# Fitting a nanobody to an mRNA interferase

The target is an mRNA interferase from Moorena, or possibly one domain of it.

Target sequence: MVAIPKQFEVYLVCLDPTIGFEIKKTRPCVIISPNEMNKYIKTVIIAPMTTAKRNYPTRVNLTFKGKEAQVVLDQIRTIDKSRLINKLGKLPEEIGNQVVDTLVEMFSRD

Starting nanobody: DVQLQESGGGLVQAGGSLRLSCAASGSTFPPLSMGWWRQAPGKEREFVARIRRRGRTELADSVKGRFTISIDSAENTLALQMNRLKPEDTAVYYCFAFAGNYYWGQGTQVTVSS

Computed backbone of the complex, before any changes:
């Protein structure tokens, strides 16, 4: 039984089915939706994590469980909570702040 | 990863001007934003100015009307023009770039004498 997911928690998530260049497979994903949504809505918004480096400004670098990884903010998705398999941990506060800063900048008007 | 190198700091009399520069390298995409923070002796680091990739600028209230931030995309160089300097502007000035993560320069000393 999965507890209510909280912002910046990392879950193992089954992302398939996918098409084309969408990030796929079962992998760690960060919950980016706010706790208010996560409490009441049957879906969450996530960003996948990858060890494959791309030098994009919309990717946040971190070390998670001893491995270098990126949070992939160019491929955020809404998923049903049933896709959450198990909790793997939580982002450090500084990394969570950088994730939010990146999202705000991505969607900022001129 | 982005590497930053600052220049242009120094000693200047109150009322004078300085121009700080920050050269960025190590990235194939422009950062989402670049800017400056400063830290005076015994104080916390404070925001000075930021320029976003689309040109929008933001300045701290304490420097509005006196400081101007700009970027030369051809040379990938950030500049901070500081006019009408006051002793209160004395600080180490740190360049930053934001590209998913924050990257920081080593800092350059600005000293404004009476």
């Amino acid at each position: 039984m999965v507890a209510i997911p909280k912002q910046f928690e990392v879950y193992l998530v089954c992302l398939d089915p996918t098409i084309g260049f969408e990030i796929k497979k079962t992998r760690p994903c960060v919950i980016i939706s706010p706790n208010e949504m996560n409490k009441y809505i049957k879906t969450v918004i996530i960003a996948p994590m990858t060890t494959a480096k791309r030098n994009y400004p919309t990717r946040v670098n971190l070390t998670f469980k001893g491995k270098e990884a990126q949070v992939v903010l160019d491929q955020i998705r809404t998923i049903d909570k049933s896709r959450l398999i198990n909790k793997l941990g939580k982002l450090p506060e500084e990394i969570g702040n950088q994730v939010v800063d990146t999202l705000v900048e991505m969607f900022s008007r001129d | 990863d982005v590497q930053l190198q600052e220049s242009g700091g120094g000693l200047v009399q109150a009322g004078g001007s300085l121009r700080l520069s920050c050269a960025a390298s190590g990235s194939t995409f422009p950062p989402l934003s670049m800017g400056w923070w400063r830290q005076a002796p015994g104080k916390e680091r404070e925001f000075v100015a930021r320029i976003r990739r689309r040109g929008r600028t933001e300045l701290a209230d304490s420097v509005k009307g006196r400081f101007t931030i700009s970027i030369d995309s051809a040379e990938n160089t950030l500049a901070l023009q500081m006019n009408r300097l006051k002793p209160e502007d004395t600080a180490v000035y740190y360049c930053f770039a934001f590209a998913g993560n924050y990257y920081w320069g080593q800092g350059t000393q600005v000293t404004v004498s009476s």

The target's site comprises a loop and strand from Asn55 to Asn61, a helical face from Ile95 to Met106, and the tail ending at Asp110. Numbering is sequential along each chain, not by an antibody scheme. All structures and changes in binding are predicted rather than measured.

Each variant mutates the working design, the best nanobody so far.

## 1. Leu32→Ile + Arg54→Tyr

Does this variant bind more tightly than the starting nanobody?

Result: No; predicted binding is weaker, so neither mutation is kept. Leu32 in CDR1 rests against target Pro57, Thr102 and Glu105, and Arg54 in CDR2 against target Asp110. The variant cannot be placed reliably, and either mutation could be responsible.

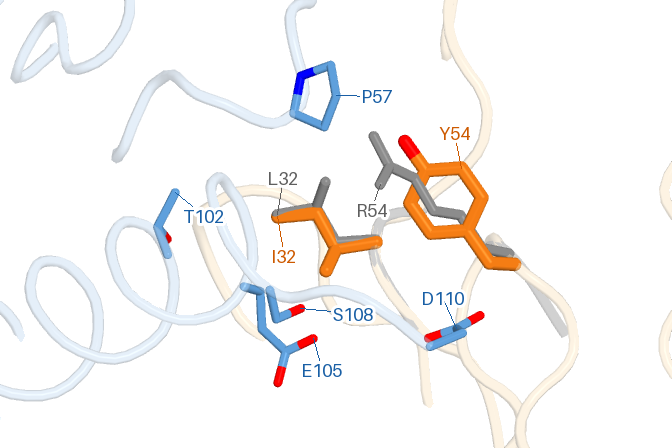
Leu32→Ile + Arg54→Tyr, with old side chains gray, new ones orange, and target residues including Pro57, Glu105 and Asp110 blue. These views use one predicted model apiece and draw its polar contacts as dashes; the discussion ignores those that don't recur across predictions.

## 2. Arg52→Glu

Should Arg52→Glu be carried forward?

Result: No; it is predicted to undermine binding. Arg52 in CDR2 forms a salt bridge with target Glu105. The variant's pose is uncertain, but glutamate plausibly turns that attraction into repulsion.

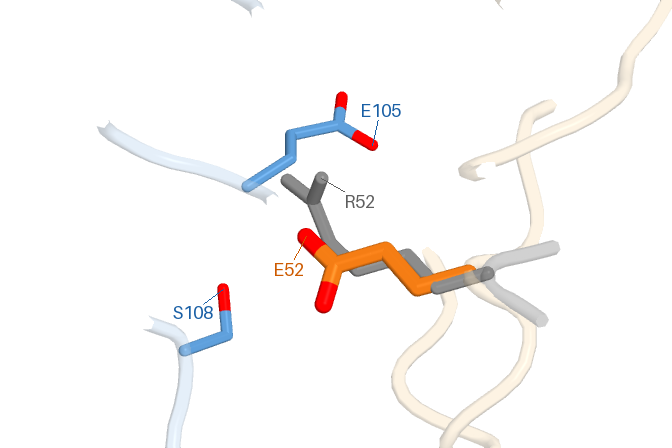
Arg52→Glu beside target Glu105 and Ser108.

## 3. Phe29→Ser + Asn101→Ser

If built, would this variant beat the working design?

Result: Probably not; it is expected to fall far short. Phe29 in CDR1 lies against target Tyr56 and Pro57, while Asn101 in CDR3 hydrogen-bonds to target Asn61 and Gln98. Serine may be too small for either role, though no dependable pose emerges.

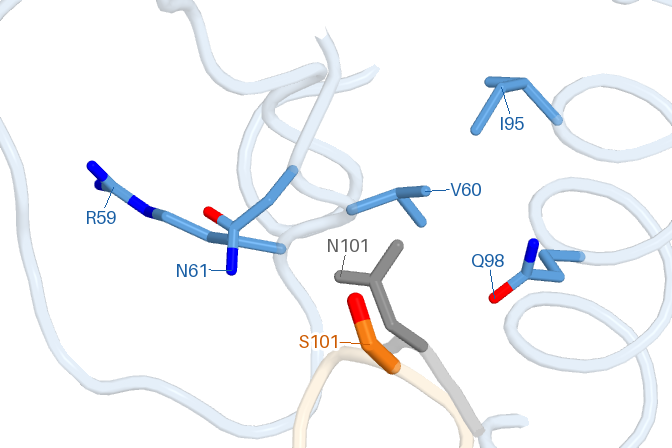
Asn101→Ser overlaid on the earlier pose, near target Val60, Asn61 and Gln98.

## 4. Phe29→Tyr

Does Phe29→Tyr tighten binding?

Result: No; predicted binding is essentially unchanged, and Phe29 stays. Both rings meet target Tyr56 and Pro57, so the hydroxyl appears to add little.

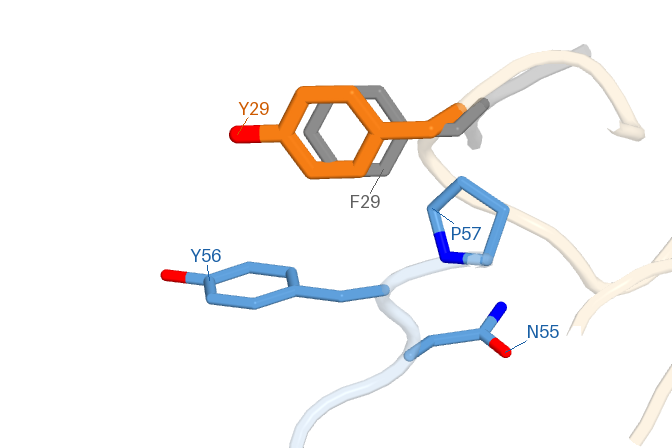
Phe29→Tyr beside target Asn55, Tyr56 and Pro57.

## 5. Asn101→Ser

Should Asn101→Ser alone be adopted?

Result: No; modelled binding drops sharply, with no trustworthy pose. Asn101 touches target Val60 and hydrogen-bonds to Gln98 and to both the backbone and side chain of Asn61. Serine probably cannot span this network, which could suffice to explain variant 3.

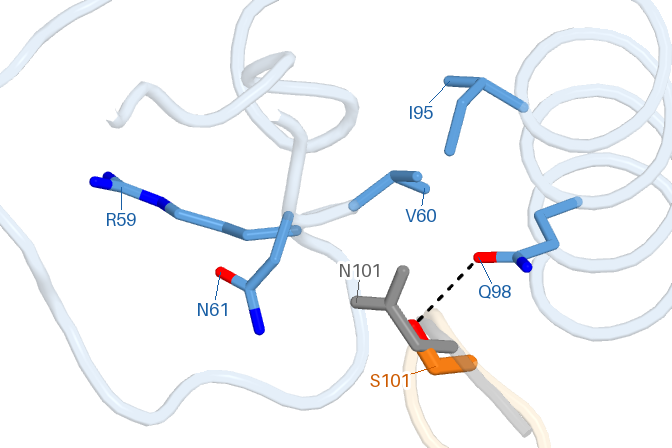
Asn101→Ser beside target Val60, Asn61 and Gln98.

## 6. Gly100→Leu

Would Gly100→Leu outperform the working design?

Result: Probably not; it is predicted to bind far more weakly. Gly100 in CDR3 makes a backbone-to-backbone hydrogen bond with target Pro57. The variant's placement is unresolved, but such a close approach may leave no room for a side chain.

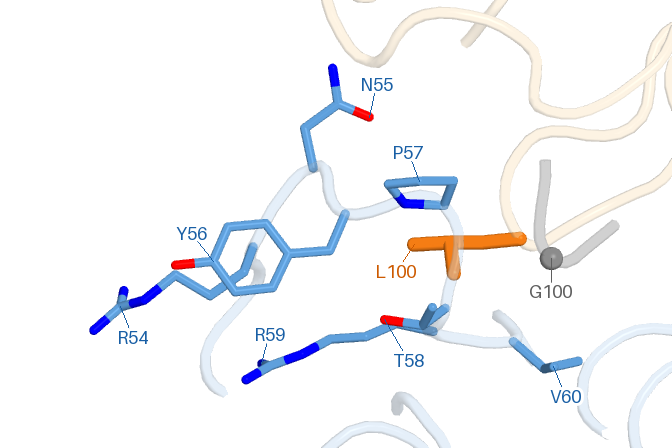
Gly100→Leu overlaid on the earlier pose, near target Pro57, Thr58 and Val60.

## 7. Leu32→Ala

Does Leu32→Ala give a tighter binder?

Result: No; computed binding is much weaker, and no clear pose emerges. A lone methyl group probably cannot fill the space leucine occupies against target Pro57, Thr102 and Glu105.

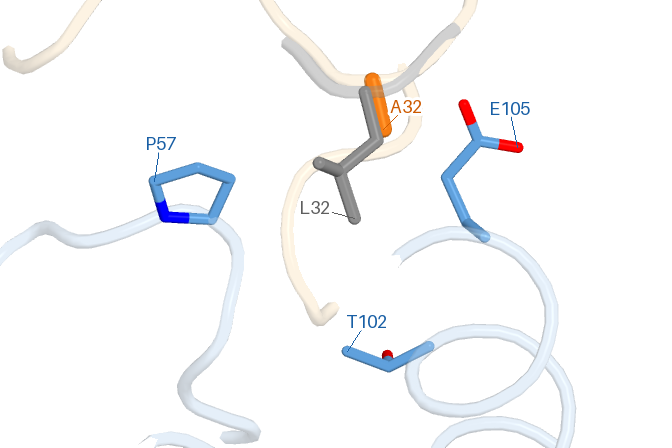
Leu32→Ala beside target Pro57, Thr102 and Glu105.

## 8. Arg56→Leu + Gly100→Asn

Should this pair enter the working design?

Result: No; it is predicted to undermine binding severely, leaving the pose uncertain. Arg56 in CDR2 only grazes the target's tail, whereas Gly100 bonds to target Pro57. Variant 6 makes losing glycine the likelier cause, but the effects are not separated here.

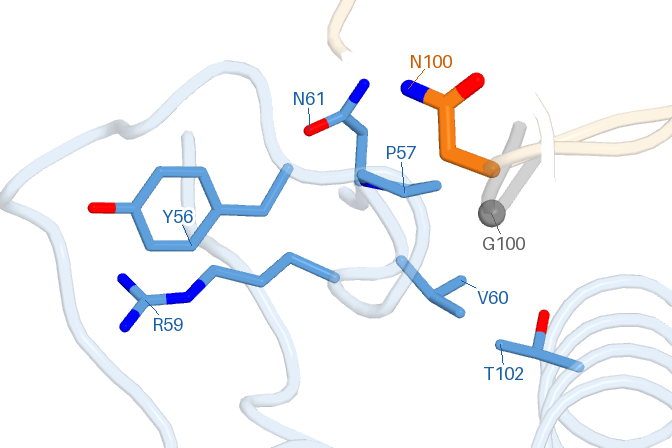
Gly100→Asn beside target Pro57, Val60 and Thr102.

## 9. Leu32→Phe

If built, would Leu32→Phe beat the working design?

Result: Most likely, yes; predicted binding improves, and this becomes the working design. Phe32 retains target Pro57, Thr102 and Glu105 and also reaches Met106, suggesting that the ring fills a partly hydrophobic hollow better. Elsewhere, binder Asp1 gains a hydrogen bond to target Asn61, and binder Thr28 bonds to the backbone of target Asn55.

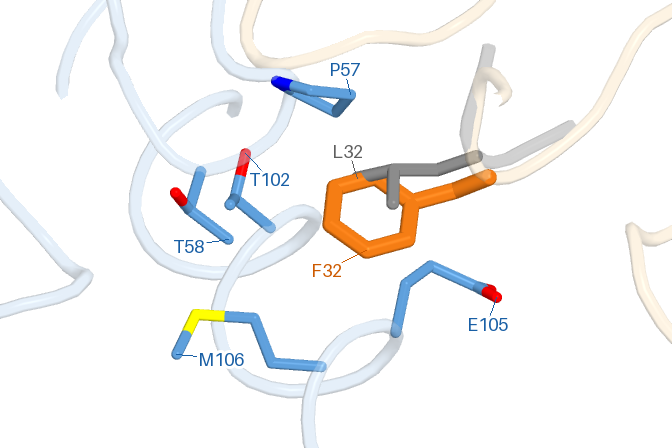
Leu32→Phe beside target Pro57, Thr102, Glu105 and Met106.

## 10. Phe32→Ile

Does Phe32→Ile strengthen binding?

Result: No; modelled binding is weaker, so Phe32 stays. Isoleucine keeps target Pro57 and Glu105 but loses Thr102 and Met106, probably for lack of reach. Binder Asp1 and Thr28 also lose contacts.

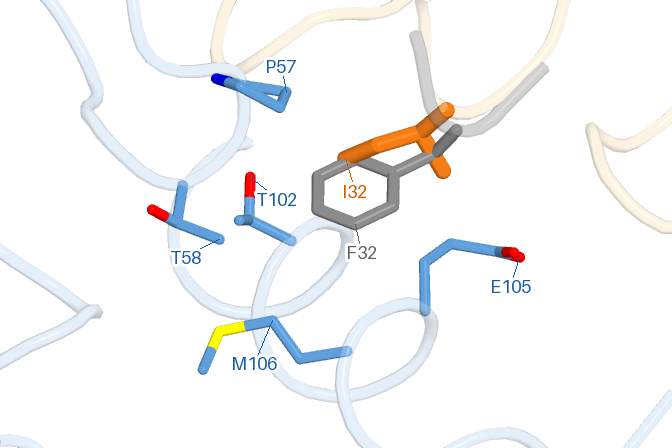
Phe32→Ile beside target Pro57, Thr102, Glu105 and Met106.

## 11. Gly100→Met

Should Gly100→Met be carried forward?

Result: No; predicted binding falls steeply, without a credible pose. The Gly100 backbone now hydrogen-bonds to target Thr102 as well as Pro57. Even a flexible side chain seems not to fit.

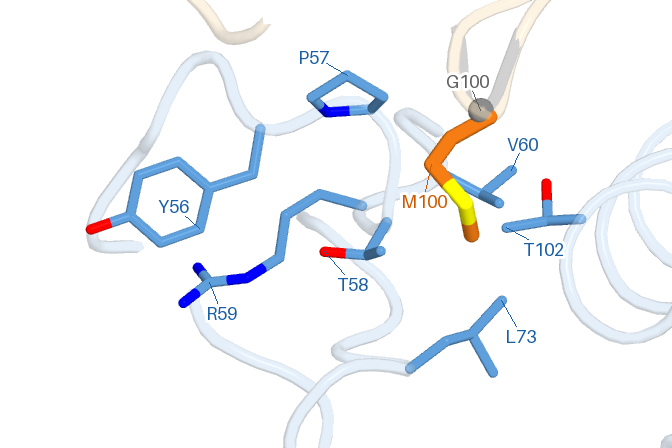
Gly100→Met overlaid on the earlier pose, near target Pro57, Val60 and Thr102.

## 12. Phe98→Met

Would Phe98→Met outdo the working design?

Result: Probably not; they are predicted to be about even, so Phe98 stays. Either CDR3 side chain lies against target Asp101, Thr102 and Glu105, suggesting that a ring is unnecessary. Binder Tyr102 gains packing against target Asp101, while binder Phe32 loses target Thr102.

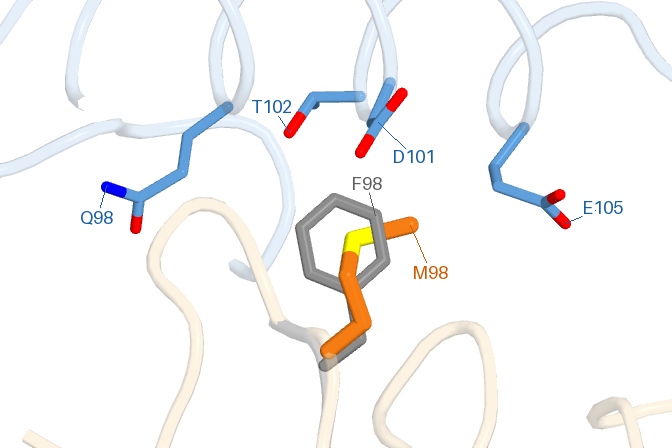
Phe98→Met beside target Asp101, Thr102 and Glu105.

## 13. Phe29→Tyr + Ala99→Tyr

Does this variant bind more tightly than the working design?

Result: Yes, it is predicted to, and both mutations are kept. Ala99 in CDR3 touches only target Pro57; Tyr99 covers Asn55, Tyr56 and Pro57 and hydrogen-bonds to Asn55's backbone and side chain. Binder Tyr29 keeps target Tyr56 and Pro57 but loses Thr58. Binder Thr28 rearranges its contacts with Asn55, and binder Asp1 loses hydrogen bonds. Since Phe29→Tyr alone is neutral in an earlier design, Tyr99 probably supplies the gain.

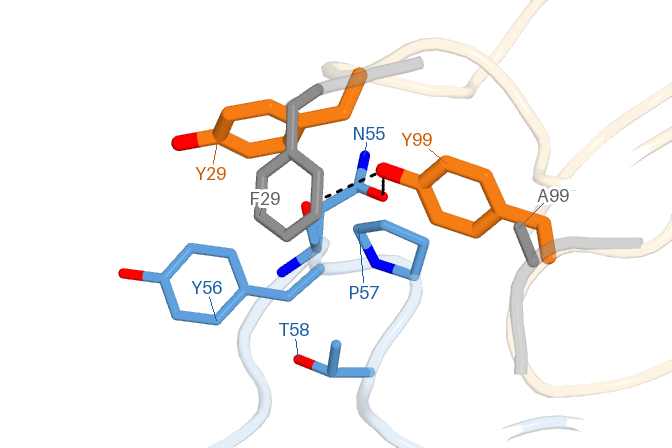
Phe29→Tyr + Ala99→Tyr beside target Asn55, Tyr56, Pro57 and Thr58.

## 14. Phe98→Leu

Should Phe98→Leu be adopted?

Result: Yes; it is predicted to boost binding and joins the working design. Leu98 keeps target Asp101 and Glu105 but gives up Thr102. Meanwhile, binder Phe32 gains packing against target Thr58, and binder Arg52 against target Glu105. Compact leucine may let its neighbours settle closer.

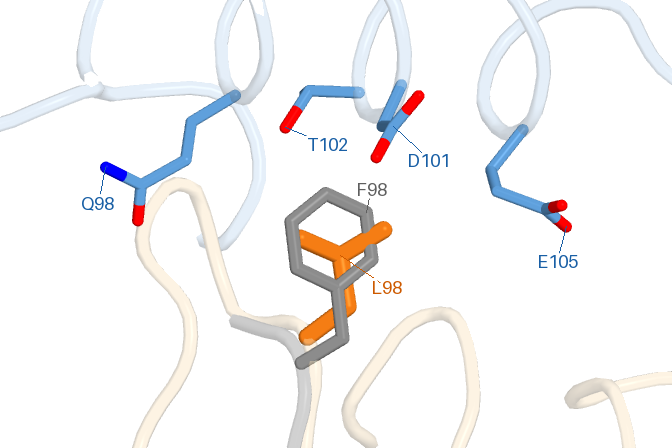
Phe98→Leu beside target Asp101, Thr102 and Glu105.

## 15. Phe32→Tyr + Tyr99→Ile

If built, would this variant beat the working design?

Result: Probably not; it is expected to fall far short and is dropped. Ile99 touches only target Pro57, losing Tyr56 and the hydrogen bonds to Asn55. Binder Tyr32 loses target Thr58 and brings a hydroxyl into a partly nonpolar spot. Binder Gly26 and Tyr103 also lose hydrogen bonds, although binder Asn101 gains one. Either mutation could drive the decline.

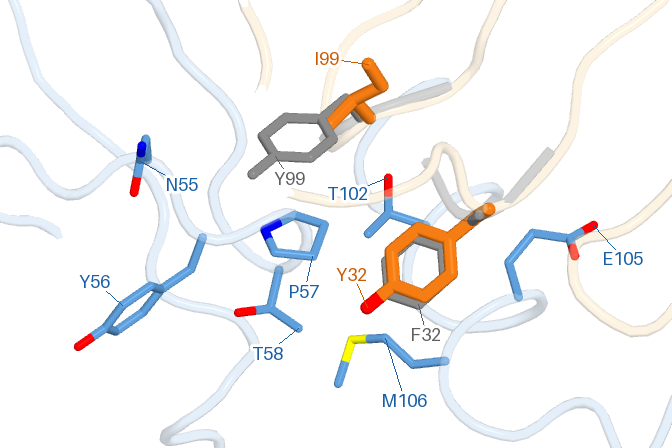
Phe32→Tyr + Tyr99→Ile beside target Asn55, Pro57, Thr58 and Met106.

## 16. Asn101→Gln

Does Asn101→Gln tighten binding?

Result: No; computed binding is far weaker, so Asn101 stays. Glutamine still hydrogen-bonds to target Asn61 but leans on Gln98 instead of Val60. Binder Arg52, Leu98 and Tyr102 lose contacts with the target helix, suggesting that the extra methylene displaces the surrounding interface.

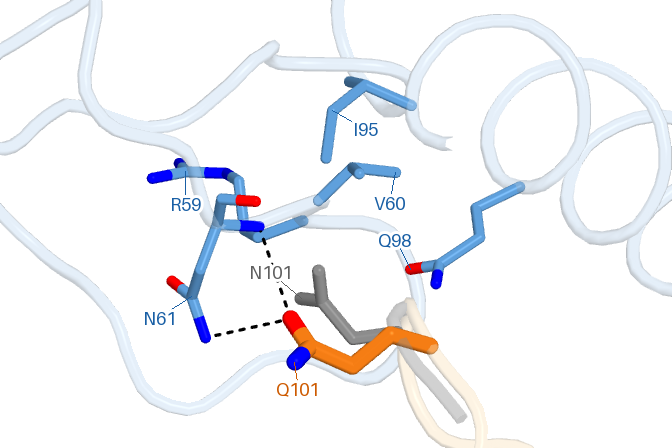
Asn101→Gln beside target Val60, Asn61 and Gln98.

## What this target wants

The best design is variant 14, carrying Phe29→Tyr + Leu32→Phe + Phe98→Leu + Ala99→Tyr. Its predicted binding is far better than the starting nanobody's.

Final sequence: DVQLQESGGGLVQAGGSLRLSCAASGSTYPPFSMGWWRQAPGKEREFVARIRRRGRTELADSVKGRFTISIDSAENTLALQMNRLKPEDTAVYYCFALYGNYYWGQGTQVTVSS

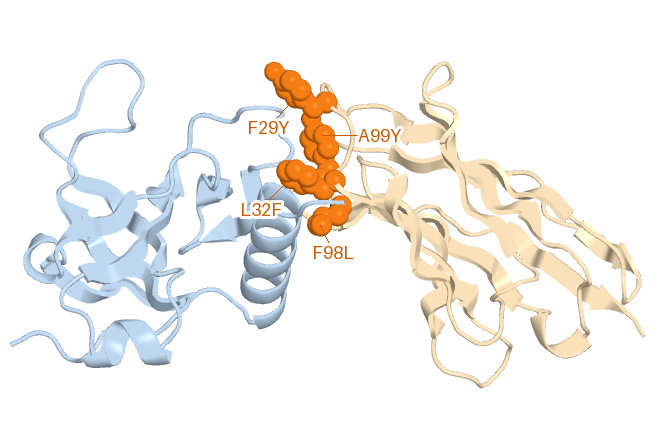
The final complex, with the target pale blue, the binder pale orange, and side chains that differ from the start as orange spheres.

The predictions favor a binder with aromatic rings around target Pro57: phenylalanine at 32 reaching target Met106, tyrosine at 99 hydrogen-bonding to target Asn55, and either ring at 29. Against the target helix, they favor leucine at binder position 98 and a positive Arg52 opposite target Glu105. Binder Gly100 and Asn101 appear to anchor CDR3, through a close backbone approach and an amide of just the length to suit target Val60 and Asn61.

The predictions argue against adding bulk at binder position 100, shortening or lengthening 101, shrinking 32, or reversing the charge at 52.